Minibinder mutants against quinol monooxygenase YgiN

The starting design is a 92-residue minibinder that lays two helices against a mostly helical face of quinol monooxygenase YgiN from Propionibacteriales.

Target sequence: MIVVHAVLRSRPERRMETVAALIAMQHAVRTNDDGCLHYAFVADLEDDCLFTCVEEWTDLDALREHLASPHMAALDAVLADTAEGPADIRVFEAVPTEITPV

Starting design: NNLEGDTPEERAKFKFAKKFILFLLDIIKIAKEMGSKELERRFVDHGKDVMNENGPFSEAMLQNIADEAERLDPIFAEIFKDLLAEVRRDHQ

Structure prediction before any mutation:
């Protein structure tokens, strides 16, 4: 399983444009991207302009298809105007694990 | 073909522009739910910018996108009104 954390910062004066685009992106990914197990943007509790995408993908091929998607390119075009810079993206190979008291 | 472009580059730019306009439908829907006419206007303007950056497009190509987008939400008429008028003037 692949875990992604993508962190971006909106320009303060373009925050609501960013939010609208991020919500639209959630809908597009959930509808169109096979191999998406989880995809959600979350807002930072102390910095209104800071957003993190929490993502889970079945494998790297699913993530690569997502990154090459038309809706990813469309979001990037919006964020080029509304964000303070490129997203800081961290990618992890992960195994889901339960924590059980012993 | 005339509806999607004559070269691979033209077809790629047209496909991106069309997908971007359809993506804007969801953004504008959300802007309406937020109650913000300012956001709607800004995304209409962004749609015009993307069309210009990926153009020029023929009248047939513009009408192809316009027919689909305006059927989904008439706000897209604002994007295509000026673009189509400009293309029609250039053919005179």
């Amino acid at each position: 399983m692949i875990v992604v954390h993508a962190v971006l910062r909106s320009r303060p004066e373009r925050r609501m444009e960013t939010v609208a685009a991020l919500i639209a992106m959630q809908h597009a990914v959930r509808t169109n991207d096979d191999g998406c197990l989880h995809y959600a943007f979350v807002a930072d509790l102390e910095d209104d302009c800071l957003f993190t995408c929490v993502e889970e993908w079945t494998d790297l091929d699913a993530l690569r298809e997502h990154l090459a998607s038309p809706h990813m390119a469309a979001l990037d075009a919006v964020l080029a105007d509304t964000a303070e810079g490129p997203a800081d993206i961290r990618v992890f190979e992960a195994v889901p694990t339960e924590i059980t008291p012993v | 073909n005339n509806l999607e472009g004559d070269t691979p580059e033209e077809r790629a730019k047209f496909k991106f522009a069309k997908k971007f306009i359809l993506f804007l439908l969801d953004i504008i829907k959300i802007a309406k739910e937020m109650g913000s006419k300012e956001l709607e206007r800004r995304f209409v303007d962004h749609g015009k910018d993307v069309m210009n950056e990926n153009g020029p497009f023929s009248e047939a190509m513009l009408q192809n996108i316009a027919d689909e987008a305006e059927r989904l939400d008439p706000i897209f008429a604002e994007i295509f009104k000026d673009l189509l008028a400009e293309v029609r003037r250039d053919h005179q």

On the binder's first helix, F16, K19 and F20 cover the target between P70 and V78, F23 touches target A24, M25, A74 and L75, and I27, I30 and M34 follow the target helix spanning M16 to A24. On its second helix, L39, R42 and F43 surround target E17, while H46 meets target V78.

All structures and changes in binding here are computed, not measured. Each mutant is built from, and compared with, the current lead, meaning the best design so far.

1. Problem: Should I expect D to N at position 26, I to V at position 27 and L to F at position 39 to boost binding? Solution: No, expect a decline. Originally, I27 rests on target A20 and A21, L39 meets target M16 and E17, and D26 grazes target A24. The mutant cannot be placed reliably, so contacts cannot explain the result.

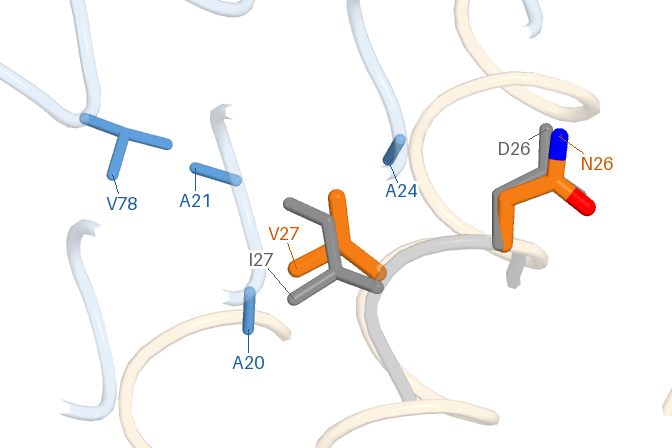
I to V at position 27 and D to N at position 26 near target A20, A21 and A24, with old side chains gray, new ones orange and target residues blue. Each close-up shows one of several predicted models, with close polar atoms joined by dashes; the text follows the consensus of the predictions, so the two can differ.

2. Problem: Would a mutant with L to F at position 24 be expected to bind less well than the current lead? Solution: No; far better binding is predicted. L24 has no consistent partner, whereas F24 reaches target V78, probably filling nonpolar space with its larger ring. Nearby, F20 trades target A77 and V78 for A73, and F23 gains target H71. This mutant becomes the current lead.

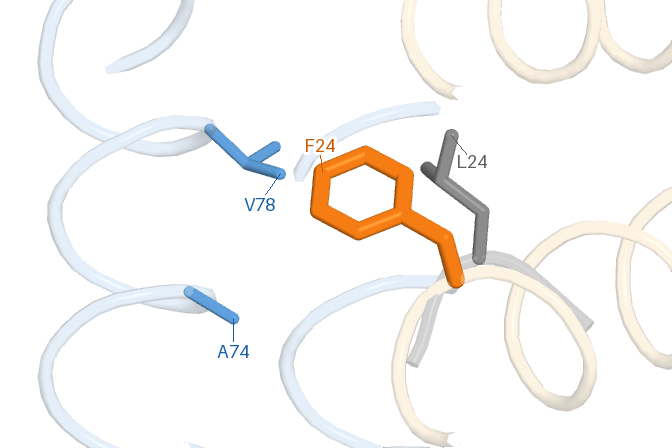
L to F at position 24, beside target A74 and V78.

3. Problem: What are F to L at position 20, D to L at position 26 and I to L at position 30 likely to do to binding? Solution: Likely diminish it greatly. L20 adds target P70, but L26 cannot make aspartate's hydrogen bond to target H27, and L30 loses target A20. Either loss could contribute.

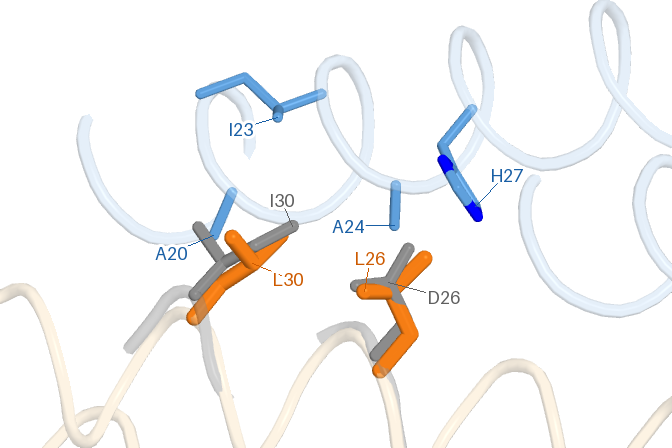
I to L at position 30 and D to L at position 26, with target A20, I23, A24 and H27.

4. Problem: Do I to A at position 27 and L to I at position 39 undermine what the current lead does well? Solution: No, they are predicted to build on it. A27 gives up target A21, which binder F43 now reaches, perhaps because alanine leaves room. I39 keeps target M16 and E17. Both mutations carry forward, their separate effects unknown.

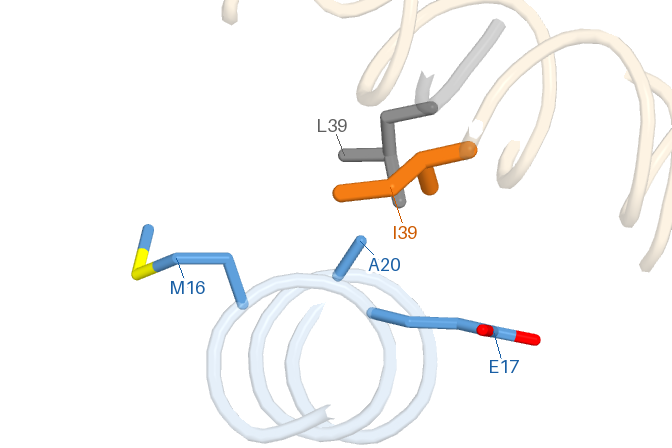
L to I at position 39, beside target M16 and E17.

5. Problem: Would a mutant with F to W at position 23 and I to Y at position 30 bind better or worse than the current lead? Solution: Far worse, by prediction. W23 gains target A21 and V78 but loses M25, while Y30 loses target A24. The bulkier side chains may fit this surface poorly.

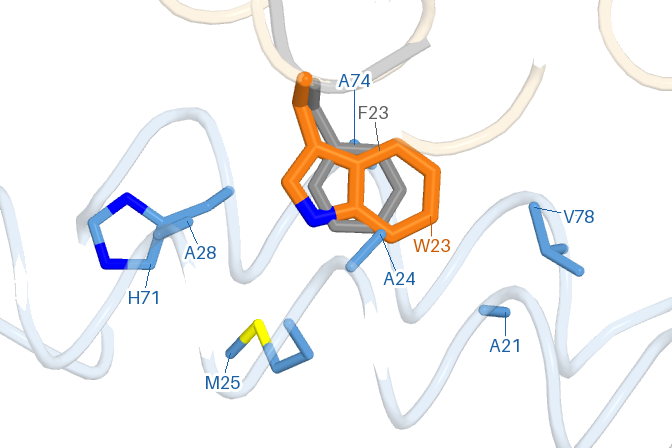
F to W at position 23, among target A24, M25, H71 and A74.

6. Problem: What is the verdict on F to M at position 24 and A to T at position 27: tighter, looser or the same? Solution: Much looser, as modelled. F24 lies against target A74 and V78, but M24 holds neither, and T27 only brushes target A21 and A24. As with leucine at 24, the missing ring probably matters.

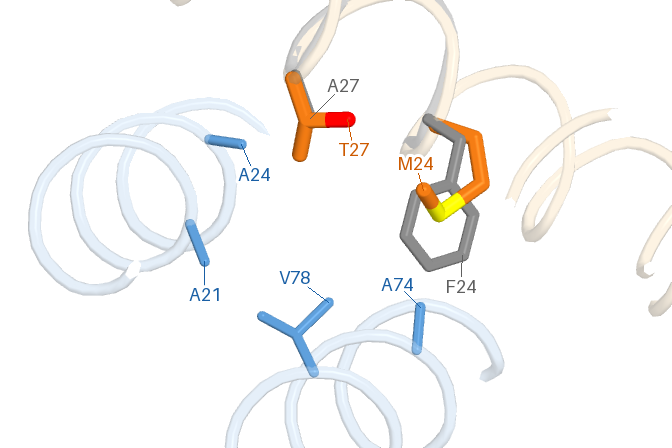
F to M at position 24 and A to T at position 27, with target A21, A24, A74 and V78.

7. Problem: Should I expect a boost from F to I at position 16, F to V at position 20 and I to F at position 30? Solution: No, expect a decline. I16 and V20 touch only target P70, giving up target S69, A73 and A74. F30 shifts from target A24 toward V19, and binder M34 loses target A20, possibly through crowding.

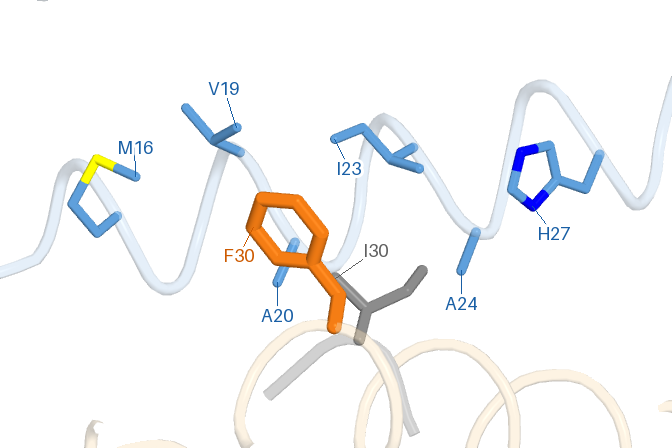
I to F at position 30, near target V19, A20, I23 and A24.

8. Problem: Is weaker binding expected with F to L at position 16, F to I at position 23 and I to L at position 30? Solution: Yes, much weaker binding is predicted. No dependable bound arrangement emerges to explain it. One suspect is losing the F23 ring, which spans two target helices, from A24 and M25 to H71, A74 and L75.

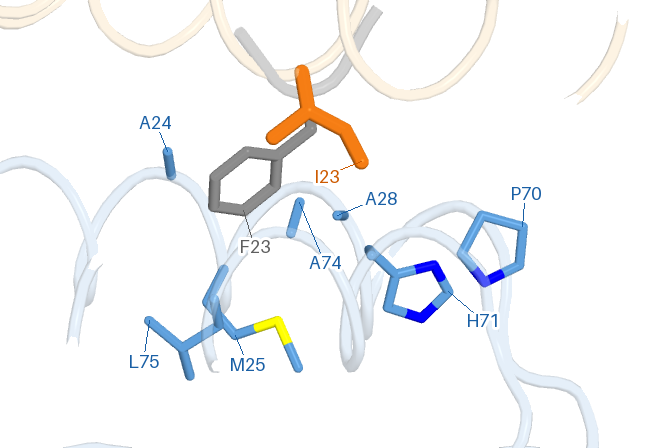
F to I at position 23, with target A24, M25, H71, A74 and L75.

9. Problem: What are I to F at position 30 and H to W at position 46 likely to do to binding? Solution: Likely diminish it. F30 again leaves target A24, this time for M16 and V19, while W46 keeps target A77 but loses V78. Binder F43 also loses target A21, suggesting that the larger rings unsettle their neighbours.

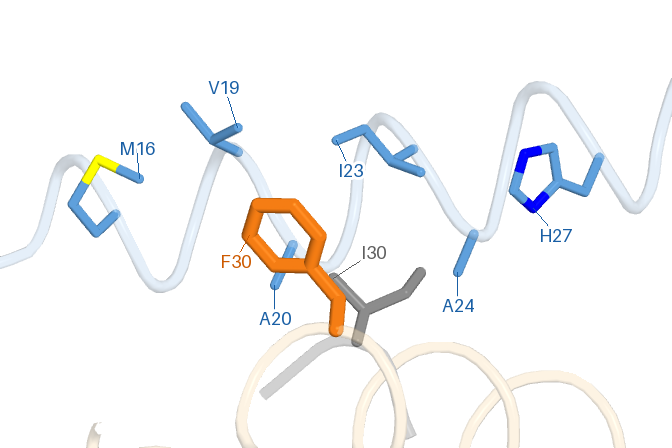
I to F at position 30, near target M16, V19, A20 and I23.

10. Problem: Do D to L at position 6, K to G at position 19 and F to M at position 20 undermine the current lead? Solution: No, they are predicted to improve on it. Loop position 6 has no lasting target contact either way. G19 loses lysine's hydrogen bond to target N32, and M20 swaps target A73 for P70. Binder F16 gains target A73 and binder F23 gains target A21, so the helix may settle more comfortably. All three mutations join the current lead.

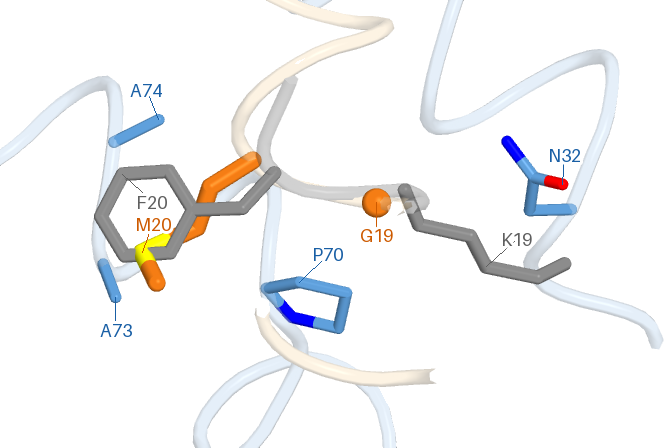
F to M at position 20 and K to G at position 19, with target N32, P70, A73 and A74.

11. Problem: Would a mutant with M to F at position 20 and M to F at position 34 bind better or worse? Solution: Neither; predicted binding is about the same. F20 trades target P70 for A73, and F34 adds target V19 to M16 and A20. Both sites seem to accept either nonpolar side chain. The current lead stands.

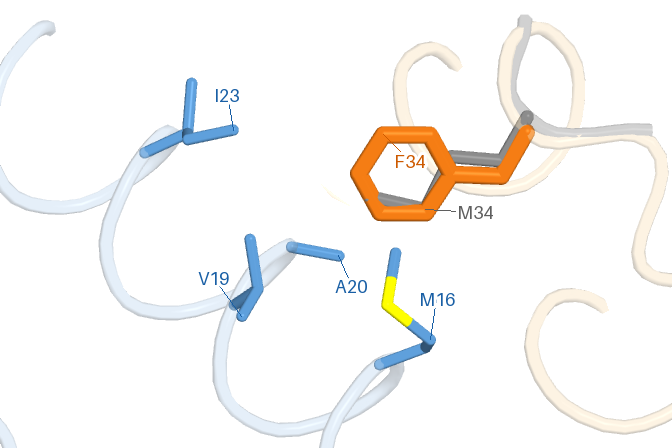
M to F at position 34, beside target M16, V19 and A20.

12. Problem: What is the verdict on A to W at position 27: tighter, looser or the same? Solution: Predicted to be far looser. Where alanine skims target A24, tryptophan presses on target A21, A24, A74, L75 and V78. Binder F23 loses target A21 and L75, so the new ring apparently competes for space already well used.

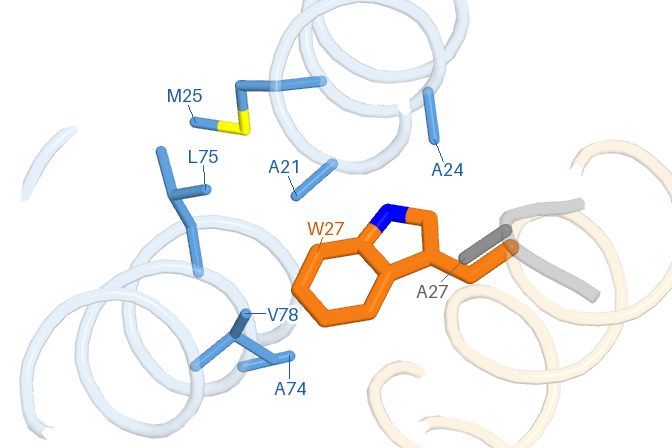
A to W at position 27, among target A21, A24, L75 and V78.

13. Problem: Should I expect F to M at position 16 and Q to E at position 63 to boost binding? Solution: No, expect no real change. Binder M16 keeps target S69 and P70 but cedes target A73 to binder M20, which may compensate. Neither residue at 63 steadily touches the target. Neither mutation is kept.

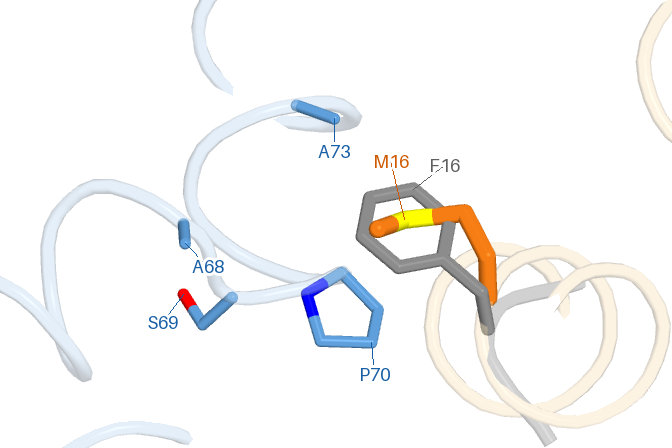
F to M at position 16, near target S69, P70 and A73.

14. Problem: Would weaker binding be expected with I replacing F at position 16? Solution: No, comparable binding is predicted. I16 retains target P70 but loses S69 and A73, the latter again picked up by binder M20. A ring seems dispensable here, though the current lead keeps it.

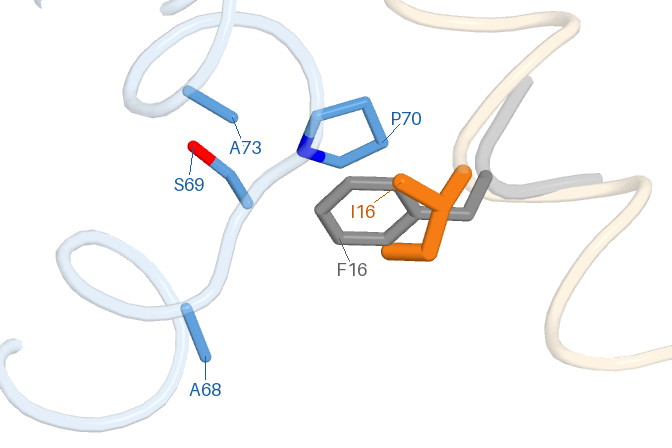
F to I at position 16, near target S69, P70 and A73.

15. Problem: What is L to R at position 72 likely to do to binding? Solution: Likely nothing. On the binder's third helix, L72 grazes target T31, whereas R72 hydrogen-bonds to target N32. Water may compete for such a peripheral bond. The current lead is unchanged.

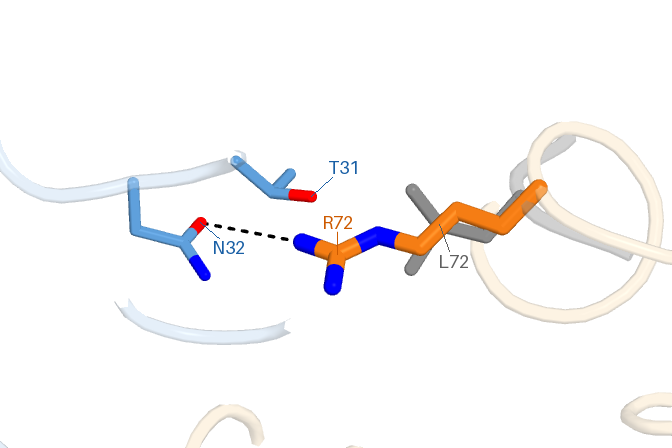
L to R at position 72, beside target T31 and N32.

16. Problem: Do G to Y at position 19, F to H at position 23 and I to H at position 30 undermine the current lead? Solution: Yes, they are predicted to undermine it severely. Y19 settles on target P70, but H23 loses target A21, M25 and L75, and H30 has no stable partner. Histidine is probably too polar for these patches.

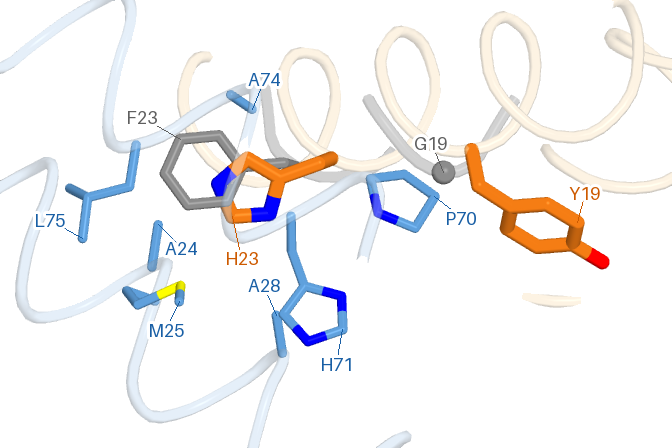
F to H at position 23 and G to Y at position 19, with target M25, P70, H71 and L75.

17. Problem: Would a mutant with I to A at position 30 and F to D at position 43 bind better or worse? Solution: Much worse binding is expected. A30 no longer reaches target A24. F43 covers target E17, A20, A21 and V78, whereas D43 only skims the last. Lost nonpolar contact and a negative charge near target E17 may both hurt.

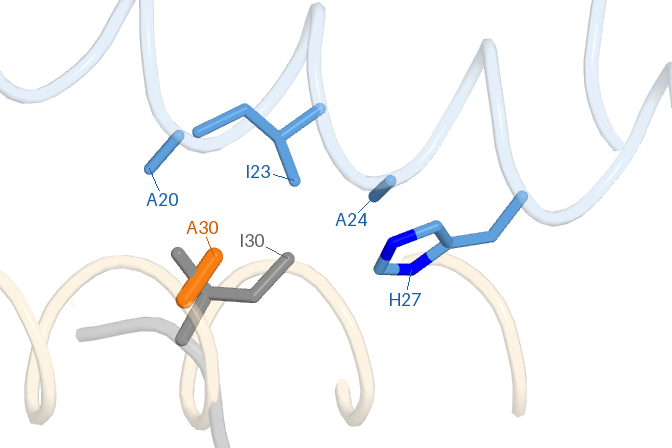
I to A at position 30, near target A20, I23 and A24.

18. Problem: What is the verdict on M to V at position 20 and L to F at position 72: tighter, looser or the same? Solution: About the same, as computed. V20 preserves methionine's contacts with target P70 and A74, and F72 leans more fully on target T31, apparently to little effect. The current lead stays.

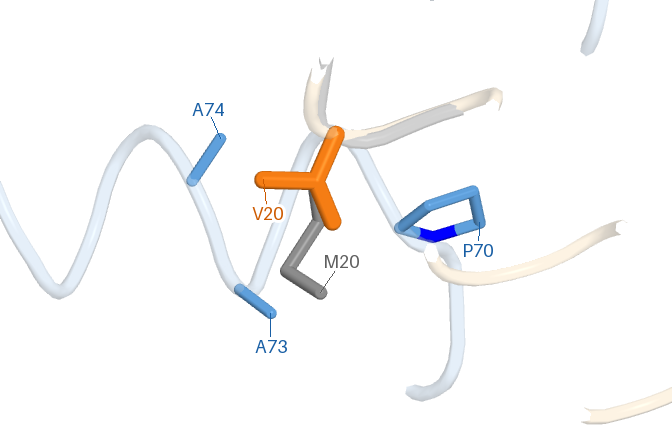
M to V at position 20, beside target P70, A73 and A74.

The best design is mutant 10, which also inherits the mutations of mutants 2 and 4. It has a confidently modelled interface and is predicted to bind far better than the start.

Final design: NNLEGLTPEERAKFKFAKGMILFFLDAIKIAKEMGSKEIERRFVDHGKDVMNENGPFSEAMLQNIADEAERLDPIFAEIFKDLLAEVRRDHQ

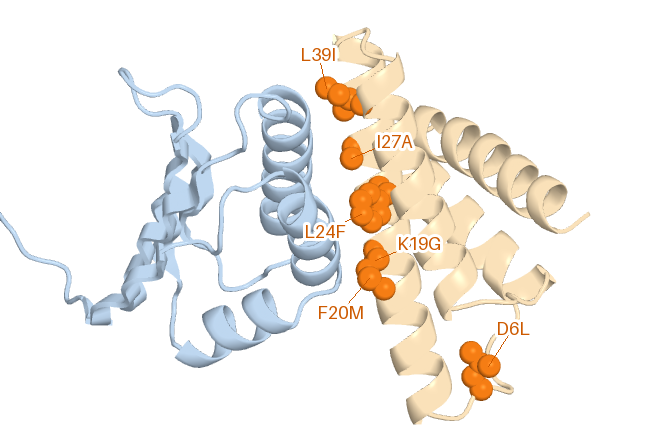
The final complex, with the target pale blue, the binder pale orange and side chains that differ from the start as orange spheres.

The predictions favor a nonpolar binder face fitted to the target's alanine-rich helices. Phenylalanine at 24, against target A74 and V78, has the clearest support. They also favor F23 bridging the helices, I30 on target A20, I23 and A24, and F43 beside target A21, although these are only changed alongside other positions. The best design keeps polar links from D26 to target H27 and from R42 to target E17.

Binder positions 16, 20 and 34 accept more than one nonpolar side chain, while 27 appears best kept small. The predictions argue against tryptophan at 27, rings at 30, and polar residues at 23 or 43, and they suggest that extra contacts help little when they displace a well-seated neighbour.